Side-chain swaps in a minibinder against a Lysinibacillus transcriptional regulator

The target is a helix-turn-helix transcriptional regulator from Lysinibacillus, or possibly one domain of it. The site spans several helices and their connecting loops, and mixes hydrophobic, polar and charged residues.

Target sequence: MIGERIQEIRKENGLSQEEFGKRLAVSRNVVAKYENGLVEPPELFINHLCIKFGVSENWLKTGEGEIYGAITEEDLFSEKLGKILASENDMIKDIISKASELDDDYLLMLHQLIDGMLAKQLKK

Starting 83-residue minibinder: EFDDEDDFDLYFYLETRTPSELKEFFEQRLEEMFEEYPDVISEEYYENVKNLFFLLFDIVENDKAKALFLLFFLEALEEKLEQ

A model of the two together, with the target as the first chain:
């Protein structure tokens, strides 16, 4: 059951249900409901947990395959964008300035540039 | 005992929101953080972060990615503010 595998990940990380929930933005009660099978975890929760803890989505959902596995490029992009936007450095200003100059085609490319620019700016 | 609000499931809520409702959720959460950490968040920082989030949120094509972007951003921002 997916709830048992969720609990396994939590315990392997040495976290109480409350601590686990805090990292995943849900209450201890919601974590308990997921772990005990009272509520089916939403797809969004599964995605967030897998990215945050490096867990294979297939293993979490089915119990098959490696526990730790690949994060999709789409999931990785979402994580990196969030971190870039929370930065106090000049990256937010650079992203805003560049985004304001982009045509539609280049807006699609923006998230890839954010990853590259973040890496360059962190070297300073 | 009598605390019905302990059972709020953020993920279930966010999965059922439209993109416009997700923007409103972000705005409300950001405003709450501004009130919680008034010495750290200037009004200029608040507005710049909000406008950039909206811009990037609109260009993300996948609804799953939009919601994940929101979650990771709020998480990283909250961690920074707790320093």
């Amino acid at each position: 059951m997916i709830g048992e595998r969720i609990q396994e990940i939590r315990k392997e990380n040495g976290l109480s249900q409350e601590e686990f929930g805090k990292r995943l933005a849900v209450s201890r009660n919601v974590v308990a409901k997921y772990e005990n099978g009272l509520v089916e975890p939403p797809e969004l929760f599964i995605n967030h947990l897998c990215i945050k803890f490096g867990v294979s989505e297939n293993w979490l959902k089915t119990g098959e395959g490696e526990i730790y596995g690949a994060i999709t490029e789409e999931d990785l992009f979402s994580e990196k964008l969030g971190k870039i936007l929370a930065s106090e450095n000049d990256m937010i200003k650079d992203i805003i300035s560049k985004a304001s100059e982009l045509d539609d085609d280049y807006l699609l490319m923006l998230h890839q540039l954010i990853d590259g620019m973040l890496a360059k700016q962190l070297k300073k | 005992e009598f605390d019905d609000e302990d059972d709020f499931d953020l993920y279930f809520y966010l999965e059922t929101r439209t993109p416009s409702e997700l923007k409103e959720f972000f705005e409300q959460r950001l405003e709450e953080m501004f009130e919680e950490y008034p010495d750290v968040i200037s009004e200029e920082y608040y507005e710049n972060v909000k406008n950039l989030f909206f811009l990037l949120f609109d260009i993300v094509e996948n609804d799953k990615a939009k919601a994940l972007f929101l979650l990771f951003f709020l998480e990283a921002l909250e961690e920074k503010l707790e320093q």

All structures and effects on binding described here are computational predictions, not laboratory measurements. Each trial makes one or more swaps in the incumbent, the best design so far, and is compared with it. Swaps always name binder residues.

Trial 1 makes the swap N48K in helix 3, and predicted affinity rises. The asparagine has no stable contact with the target, whereas the longer, positively charged lysine forms a salt bridge with target D90, a likely source of the gain. Elsewhere, binder Y45 gains a hydrogen bond to the backbone of target A86, and binder F53 and L55 meet target L85 and S100, respectively. N48K is carried forward.

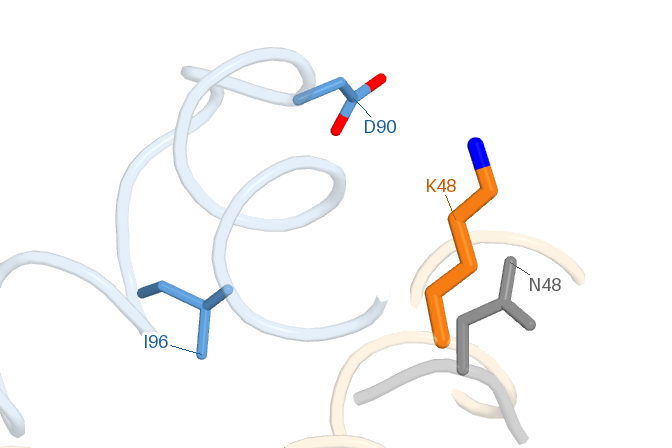
N48K, with the old side chain in gray, the new one in orange, and target D90 and I96 in blue. The close-ups each come from a single predicted structure, whose polar contacts are dashed; some don't hold up in repeat predictions, and the text doesn't count them.

Trial 2 combines L14W in helix 1 with F69W and L71N in helix 4, and computed binding goes down sharply. In the incumbent, binder L14 rests on target L44, binder F69 on target L81, G82 and L85, and binder L71 on target L44 and H48. The variant cannot be placed reliably. Bulky tryptophans or a polar asparagine could disturb this packing, but their effects cannot be separated.

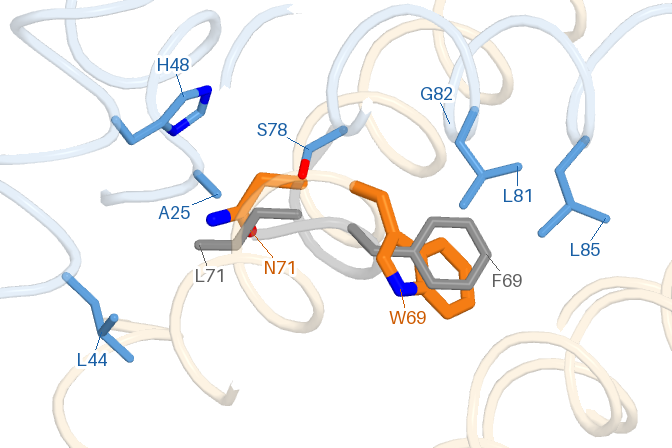
F69W and L71N with target L44, H48, L81, G82 and L85.

In trial 3, L71A is predicted to be tolerated, with essentially no change. The leucine lies against target L44 and H48, while alanine only grazes H48. Small contact gains around target A86 and D90 accompany losses at target I51 and E88. A large side chain seems dispensable here, but the incumbent stays.

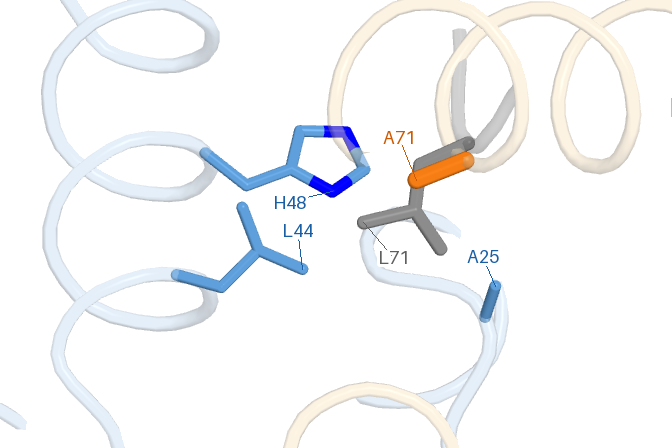
L71A with target A25, L44 and H48.

Trial 4 introduces F69I, and predicted affinity falls steeply. The phenylalanine covers target L81, G82 and L85, and with isoleucine no dependable complex emerges. Glycine leaves a hollow on a helix surface, which a flat ring plausibly fills better than a shorter, beta-branched side chain.

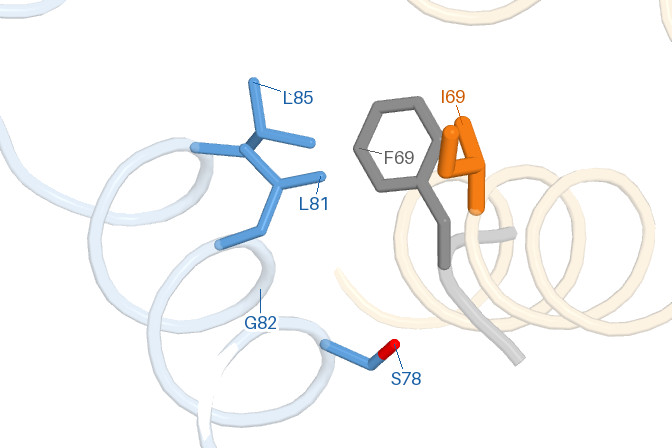
F69I with target S78, L81, G82 and L85.

The swap in trial 5, E15K in helix 1, is predicted to be severely damaging. The glutamate touches target P42 and hydrogen-bonds to the backbone of target E43 and L44, at the start of a helix. Such helix ends expose amide groups and favor negative charge, so lysine is probably a poor match, although the variant's own placement is uncertain.

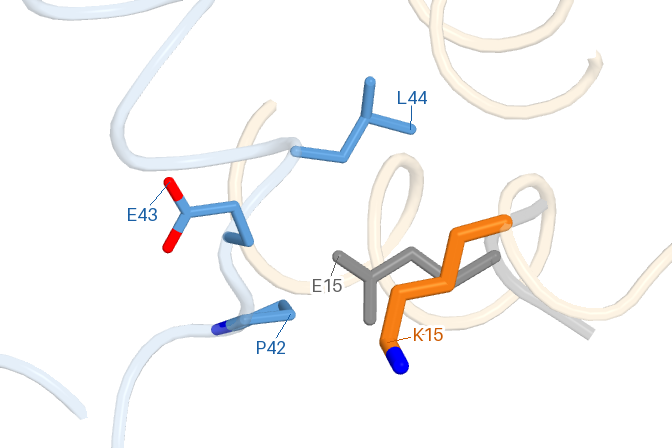
E15K laid onto the earlier design's pose, with target P42, E43 and L44.

With F73N in helix 4, trial 6 sees computed binding go down a long way. The ring lies across target G82, L85 and A86, and the asparagine variant has no trustworthy bound arrangement. An amide may be unsuited to this nonpolar patch, though that does not establish a need for the ring itself.

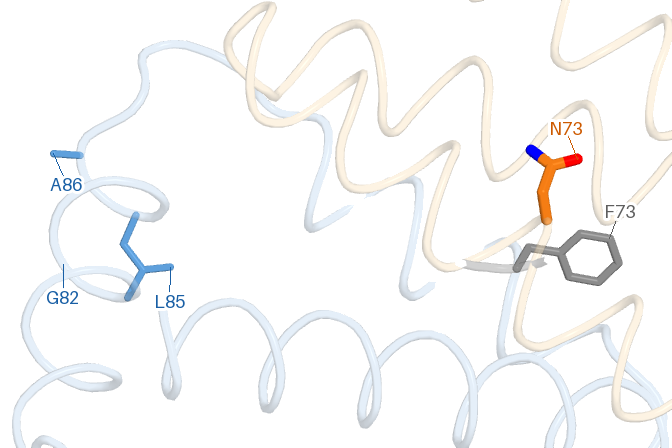
F73N with target G82, L85 and A86.

Trial 7 brings together E15D, F69L and E78D, and predicted affinity falls. Binder D15 touches target P42 and L44 but lacks the glutamate's backbone hydrogen bonds. Binder L69 keeps target L81 while losing G82 and L85. Binder position 78, in helix 4, has no lasting contact in either form. Shorter reach at the first two positions is a reasonable explanation, but no swap is isolated.

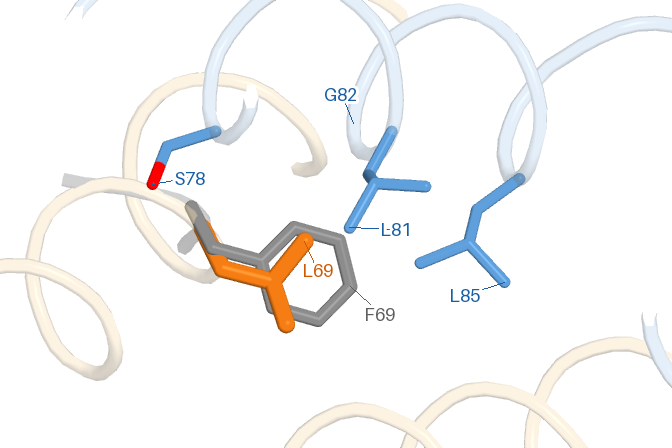
F69L with target S78, L81, G82 and L85.

In trial 8, E5N in the opening loop and A65L in helix 4 are together predicted to be damaging. Binder position 5 engages the target neither before nor after. The backbone hydrogen bond between binder A65 and target S78 gives way to leucine contact with target E74, which loses its hydrogen bond to binder N62. Setting a hydrophobic group beside an acid may be poor compensation for those bonds.

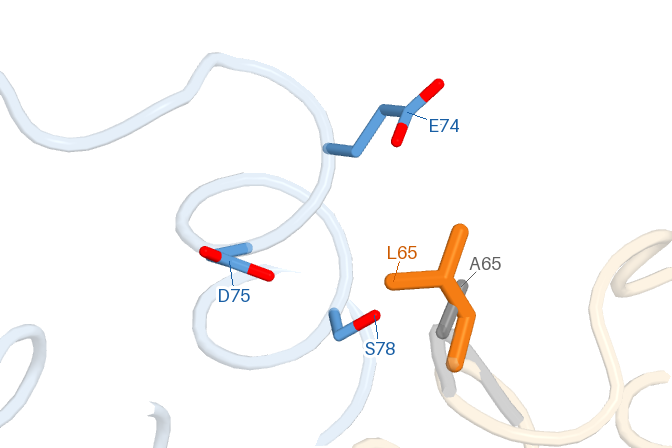
A65L with target E74, D75 and S78.

Trial 9 tests E75A in helix 4, and predicted affinity falls markedly. The glutamate hydrogen-bonds to target H48 and lies along target K52, forming a salt bridge. Alanine can make neither polar interaction, and the variant has no reliable position on the target. This suggests that the carboxylate is an anchor.

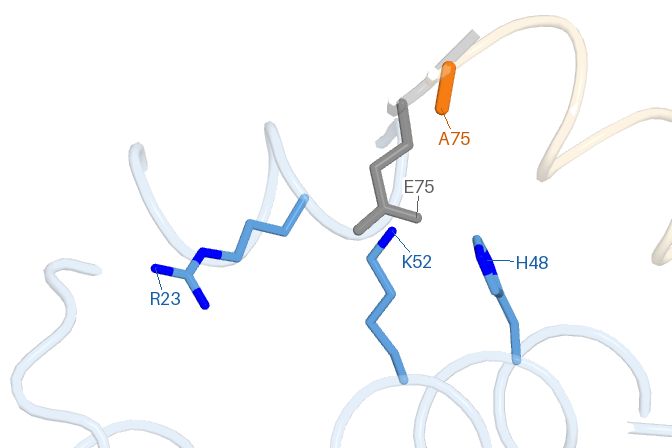
E75A with target R23, H48 and K52.

For E15P, in trial 10, computed binding goes down. Proline touches target L44 but cannot reproduce the hydrogen bonds to the backbone of target E43 and L44. Binder helix 3 also loses contacts with target L85, A86 and S100 while gaining one with I96. As with lysine and aspartate, the result fits a need for an acid long enough to reach the target helix end.

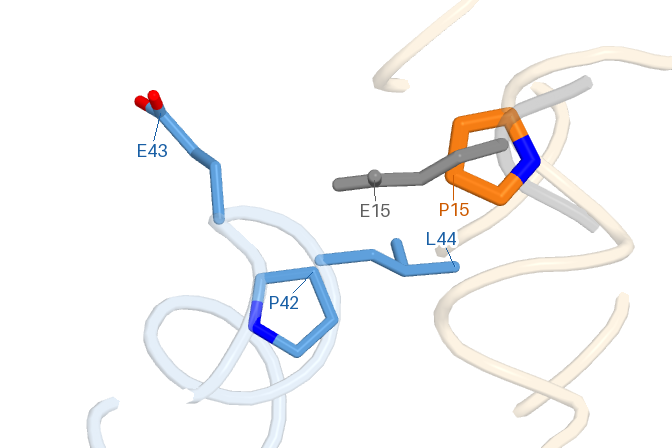
E15P with target P42, E43 and L44.

Trial 11 makes the swap E75D, which is predicted to be advantageous. Aspartate preserves both the hydrogen bond to target H48 and the salt bridge with target K52. Binder F72 now also reaches that lysine, while binder L68 leaves target I51. Taken with the alanine result, this suggests that the charge matters and that a shorter acid fits more comfortably. E75D joins the incumbent.

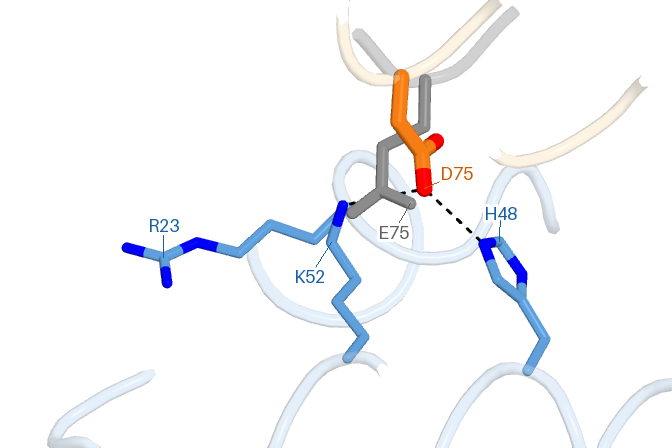
E75D with target R23, H48 and K52.

Trial 12 combines Y11H in helix 1, L52Y in helix 3 and A65D in helix 4, and predicted affinity rises. Histidine keeps the old tyrosine's hydrogen bonds to target H48 and the target L24 backbone, and still nestles against target L44, F45 and H48, but gives up V26 and P42. Binder Y52 retains target K93 and leaves L85, while binder L56 gains target L85 and I96. Binder D65, unlike the earlier leucine, preserves the backbone hydrogen bond with target S78. No single swap can be credited, and all three are kept.

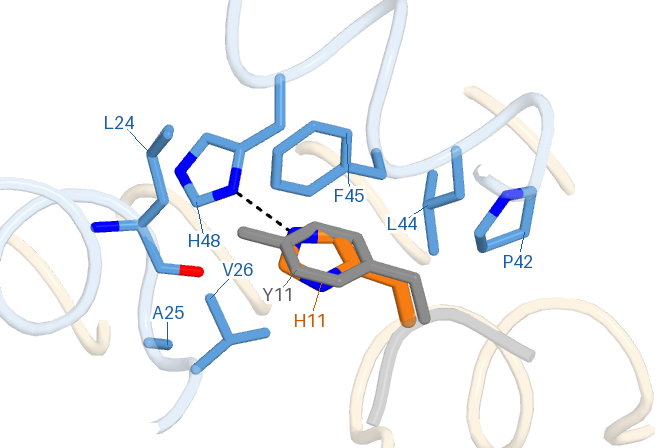
Y11H with target L24, V26, P42, L44, F45 and H48.

In trial 13, the loop swap S42T is predicted to be strongly damaging. Neither serine nor threonine makes a persistent contact with the target. Binder Y45 loses its packing against target A86, and binder I59 parts from target S100. An indirect shift of helix 3 is possible, but the contacts do not explain so large an effect.

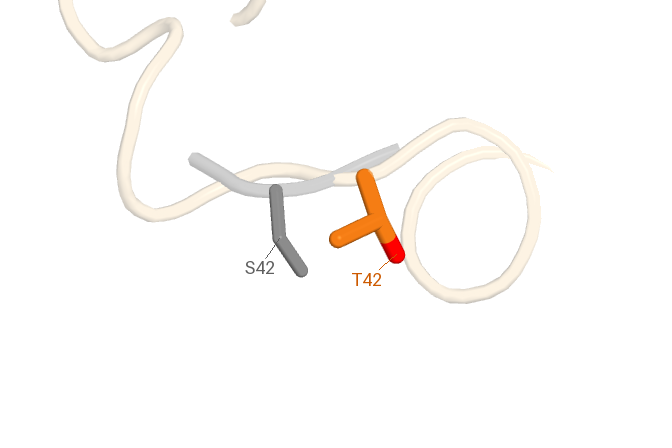
S42T, with no target residue near enough to be drawn.

Trial 14 introduces V60L in the loop after helix 3, and computed binding stays about level. Valine only brushes target F77 and L81, whereas leucine settles against both. The added hydrophobic contact brings no evident benefit, and the swap is not kept.

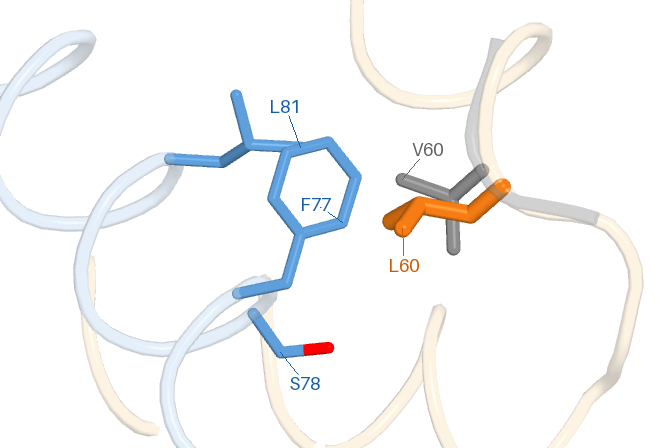
V60L with target F77, S78 and L81.

With F12Q, L56I and L77I in trial 15, predicted affinity falls. Binder positions 12 and 77 remain in marginal contact with target P42 and A86, respectively. The clearest local change is in helix 3, where binder L56 sits against target L81, L85 and I96 but isoleucine merely skims the first two. Binder H11, K48 and V49 also lose some packing. Branching at position 56 may contribute, though it is not tested alone.

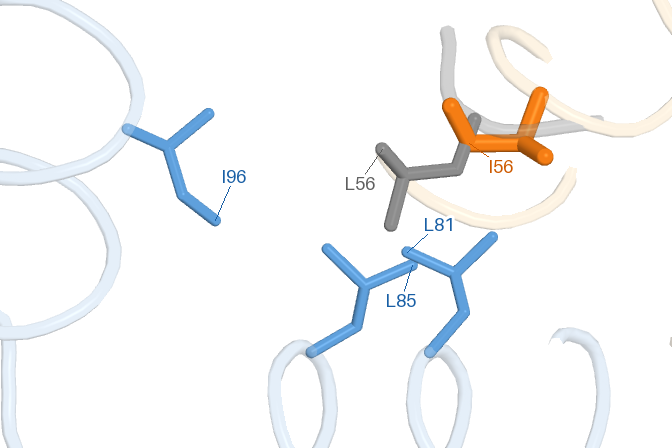
L56I with target L81, L85 and I96.

Trial 16 tries V60I, which is predicted to be tolerated without a gain. Isoleucine makes fuller contact with target L81 than valine does. As with leucine, extra bulk here seems to matter little, and the incumbent keeps its valine.

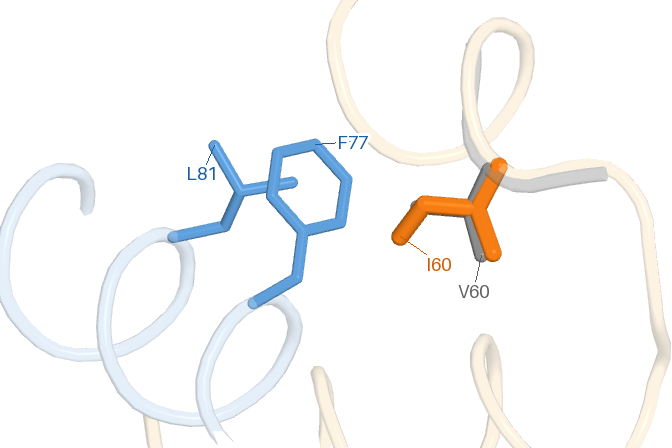
V60I with target F77 and L81.

Trial 17 pairs S42T with F73S, and computed binding goes up. Binder T42 still has no stable target partner, and serine only lightly meets target G82 and L85, where the ring covered both along with A86. Farther away, binder D7 gains contact with target V30 and the backbone of binder F8 hydrogen-bonds to target S27, while binder H11, Y45 and L56 lose contacts with target L24, A86 and L85, respectively.

Since S42T alone is predicted to be strongly damaging, F73S appears helpful alongside it, but the serine is never tested by itself. The local contacts do not explain the gain. Perhaps the small serine permits a reseating of the binder that asparagine, in its earlier background, does not. Both swaps are carried forward.

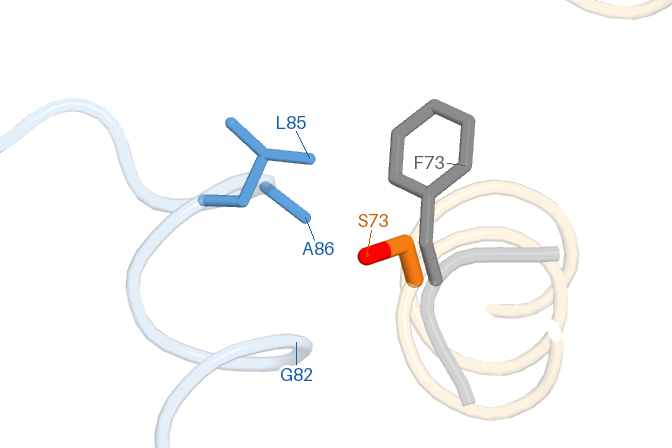
F73S with target G82, L85 and A86.

In trial 18, I59L in helix 3 makes predicted affinity fall sharply. Isoleucine rests against target S100, and leucine holds no consistent contact. Because the two are isomers, shape is a likelier cause than hydrophobicity, although this small contact loss hardly accounts for the size of the effect.

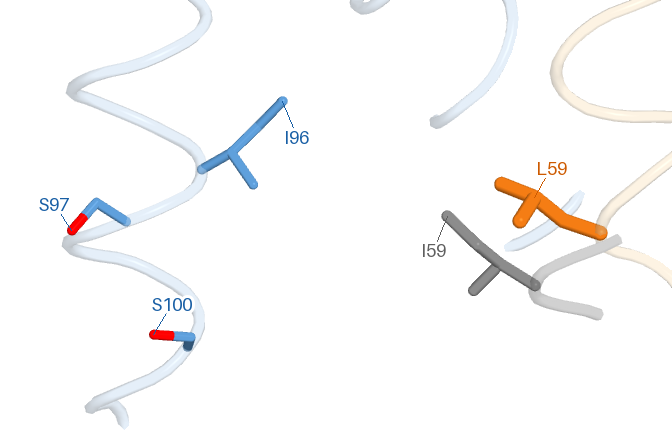
I59L with target I96, S97 and S100.

Trial 19 combines D9N in the opening loop with K64R in helix 4, and computed binding goes down steeply. Binder D9 lies against target V26 and Y34 and hydrogen-bonds to the tyrosine, while binder K64 scarcely reaches target L44 and N47. The variant's placement is unreliable. A neutral amide may accept that hydrogen bond less well than a carboxylate, but an effect of the arginine cannot be excluded.

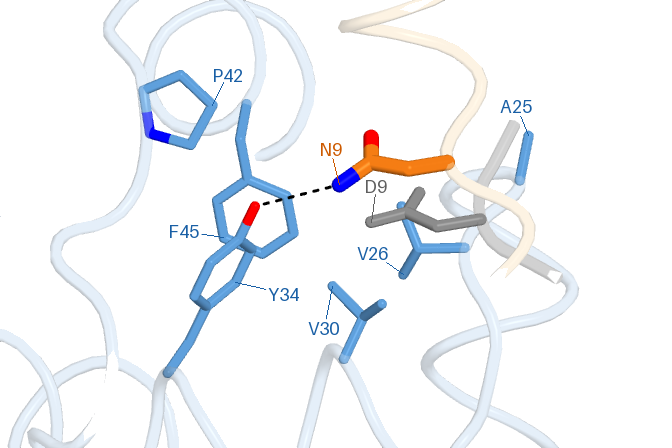
D9N with target A25, V26, V30, Y34, P42 and F45.

The best design overall is that of trial 17, carrying Y11H, S42T, N48K, L52Y, A65D, F73S and E75D. Its predicted affinity is far above that of the start, and its interface is modelled with confidence.

Final sequence: EFDDEDDFDLHFYLETRTPSELKEFFEQRLEEMFEEYPDVITEEYYEKVKNYFFLLFDIVENDKDKALFLLFSLDALEEKLEQ

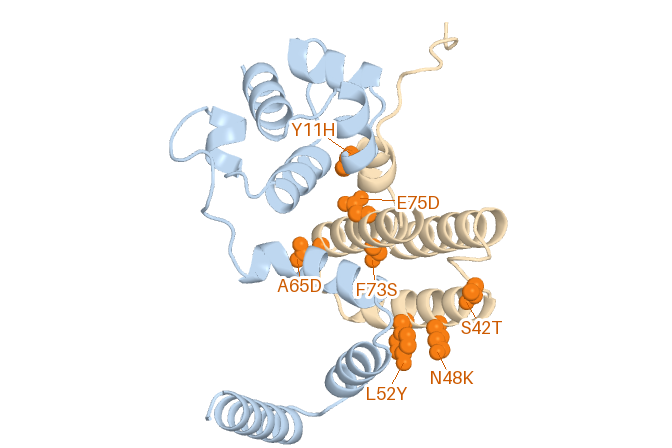
The final complex, with the target in pale blue, the binder in pale orange and side chains that differ from the start as orange spheres.

Against this target, the predictions favor well-placed charges around a hydrophobic center. The best-supported polar choices in the binder are glutamate at 15 for the backbone of target E43 and L44, an acid at 75, preferably aspartate, for target H48 and K52, and lysine at 48 for target D90. The opening loop adds hydrogen bonds along target S27, N29 and Y34, with aspartate at binder position 9 favored on the evidence of a paired swap only.

For packing, the predictions favor binder F69 over target L81, G82 and L85, binder I59 against target S100 and, less certainly, binder L56 near target L81 and I96. Binder H11, L68 and F72 surround target H48, though the latter two are never varied. Binder H11, Y52 and D65 are supported only as a group, and T42 and S73 only as a pair. Alanine suffices at binder position 71, and a larger aliphatic side chain at 60 adds little. The binder changes to avoid are losing the charge or reach at 15, removing the acid at 75, replacing the phenylalanine at 69, placing leucine at 59 or asparagine at 73, and introducing threonine at 42 on its own.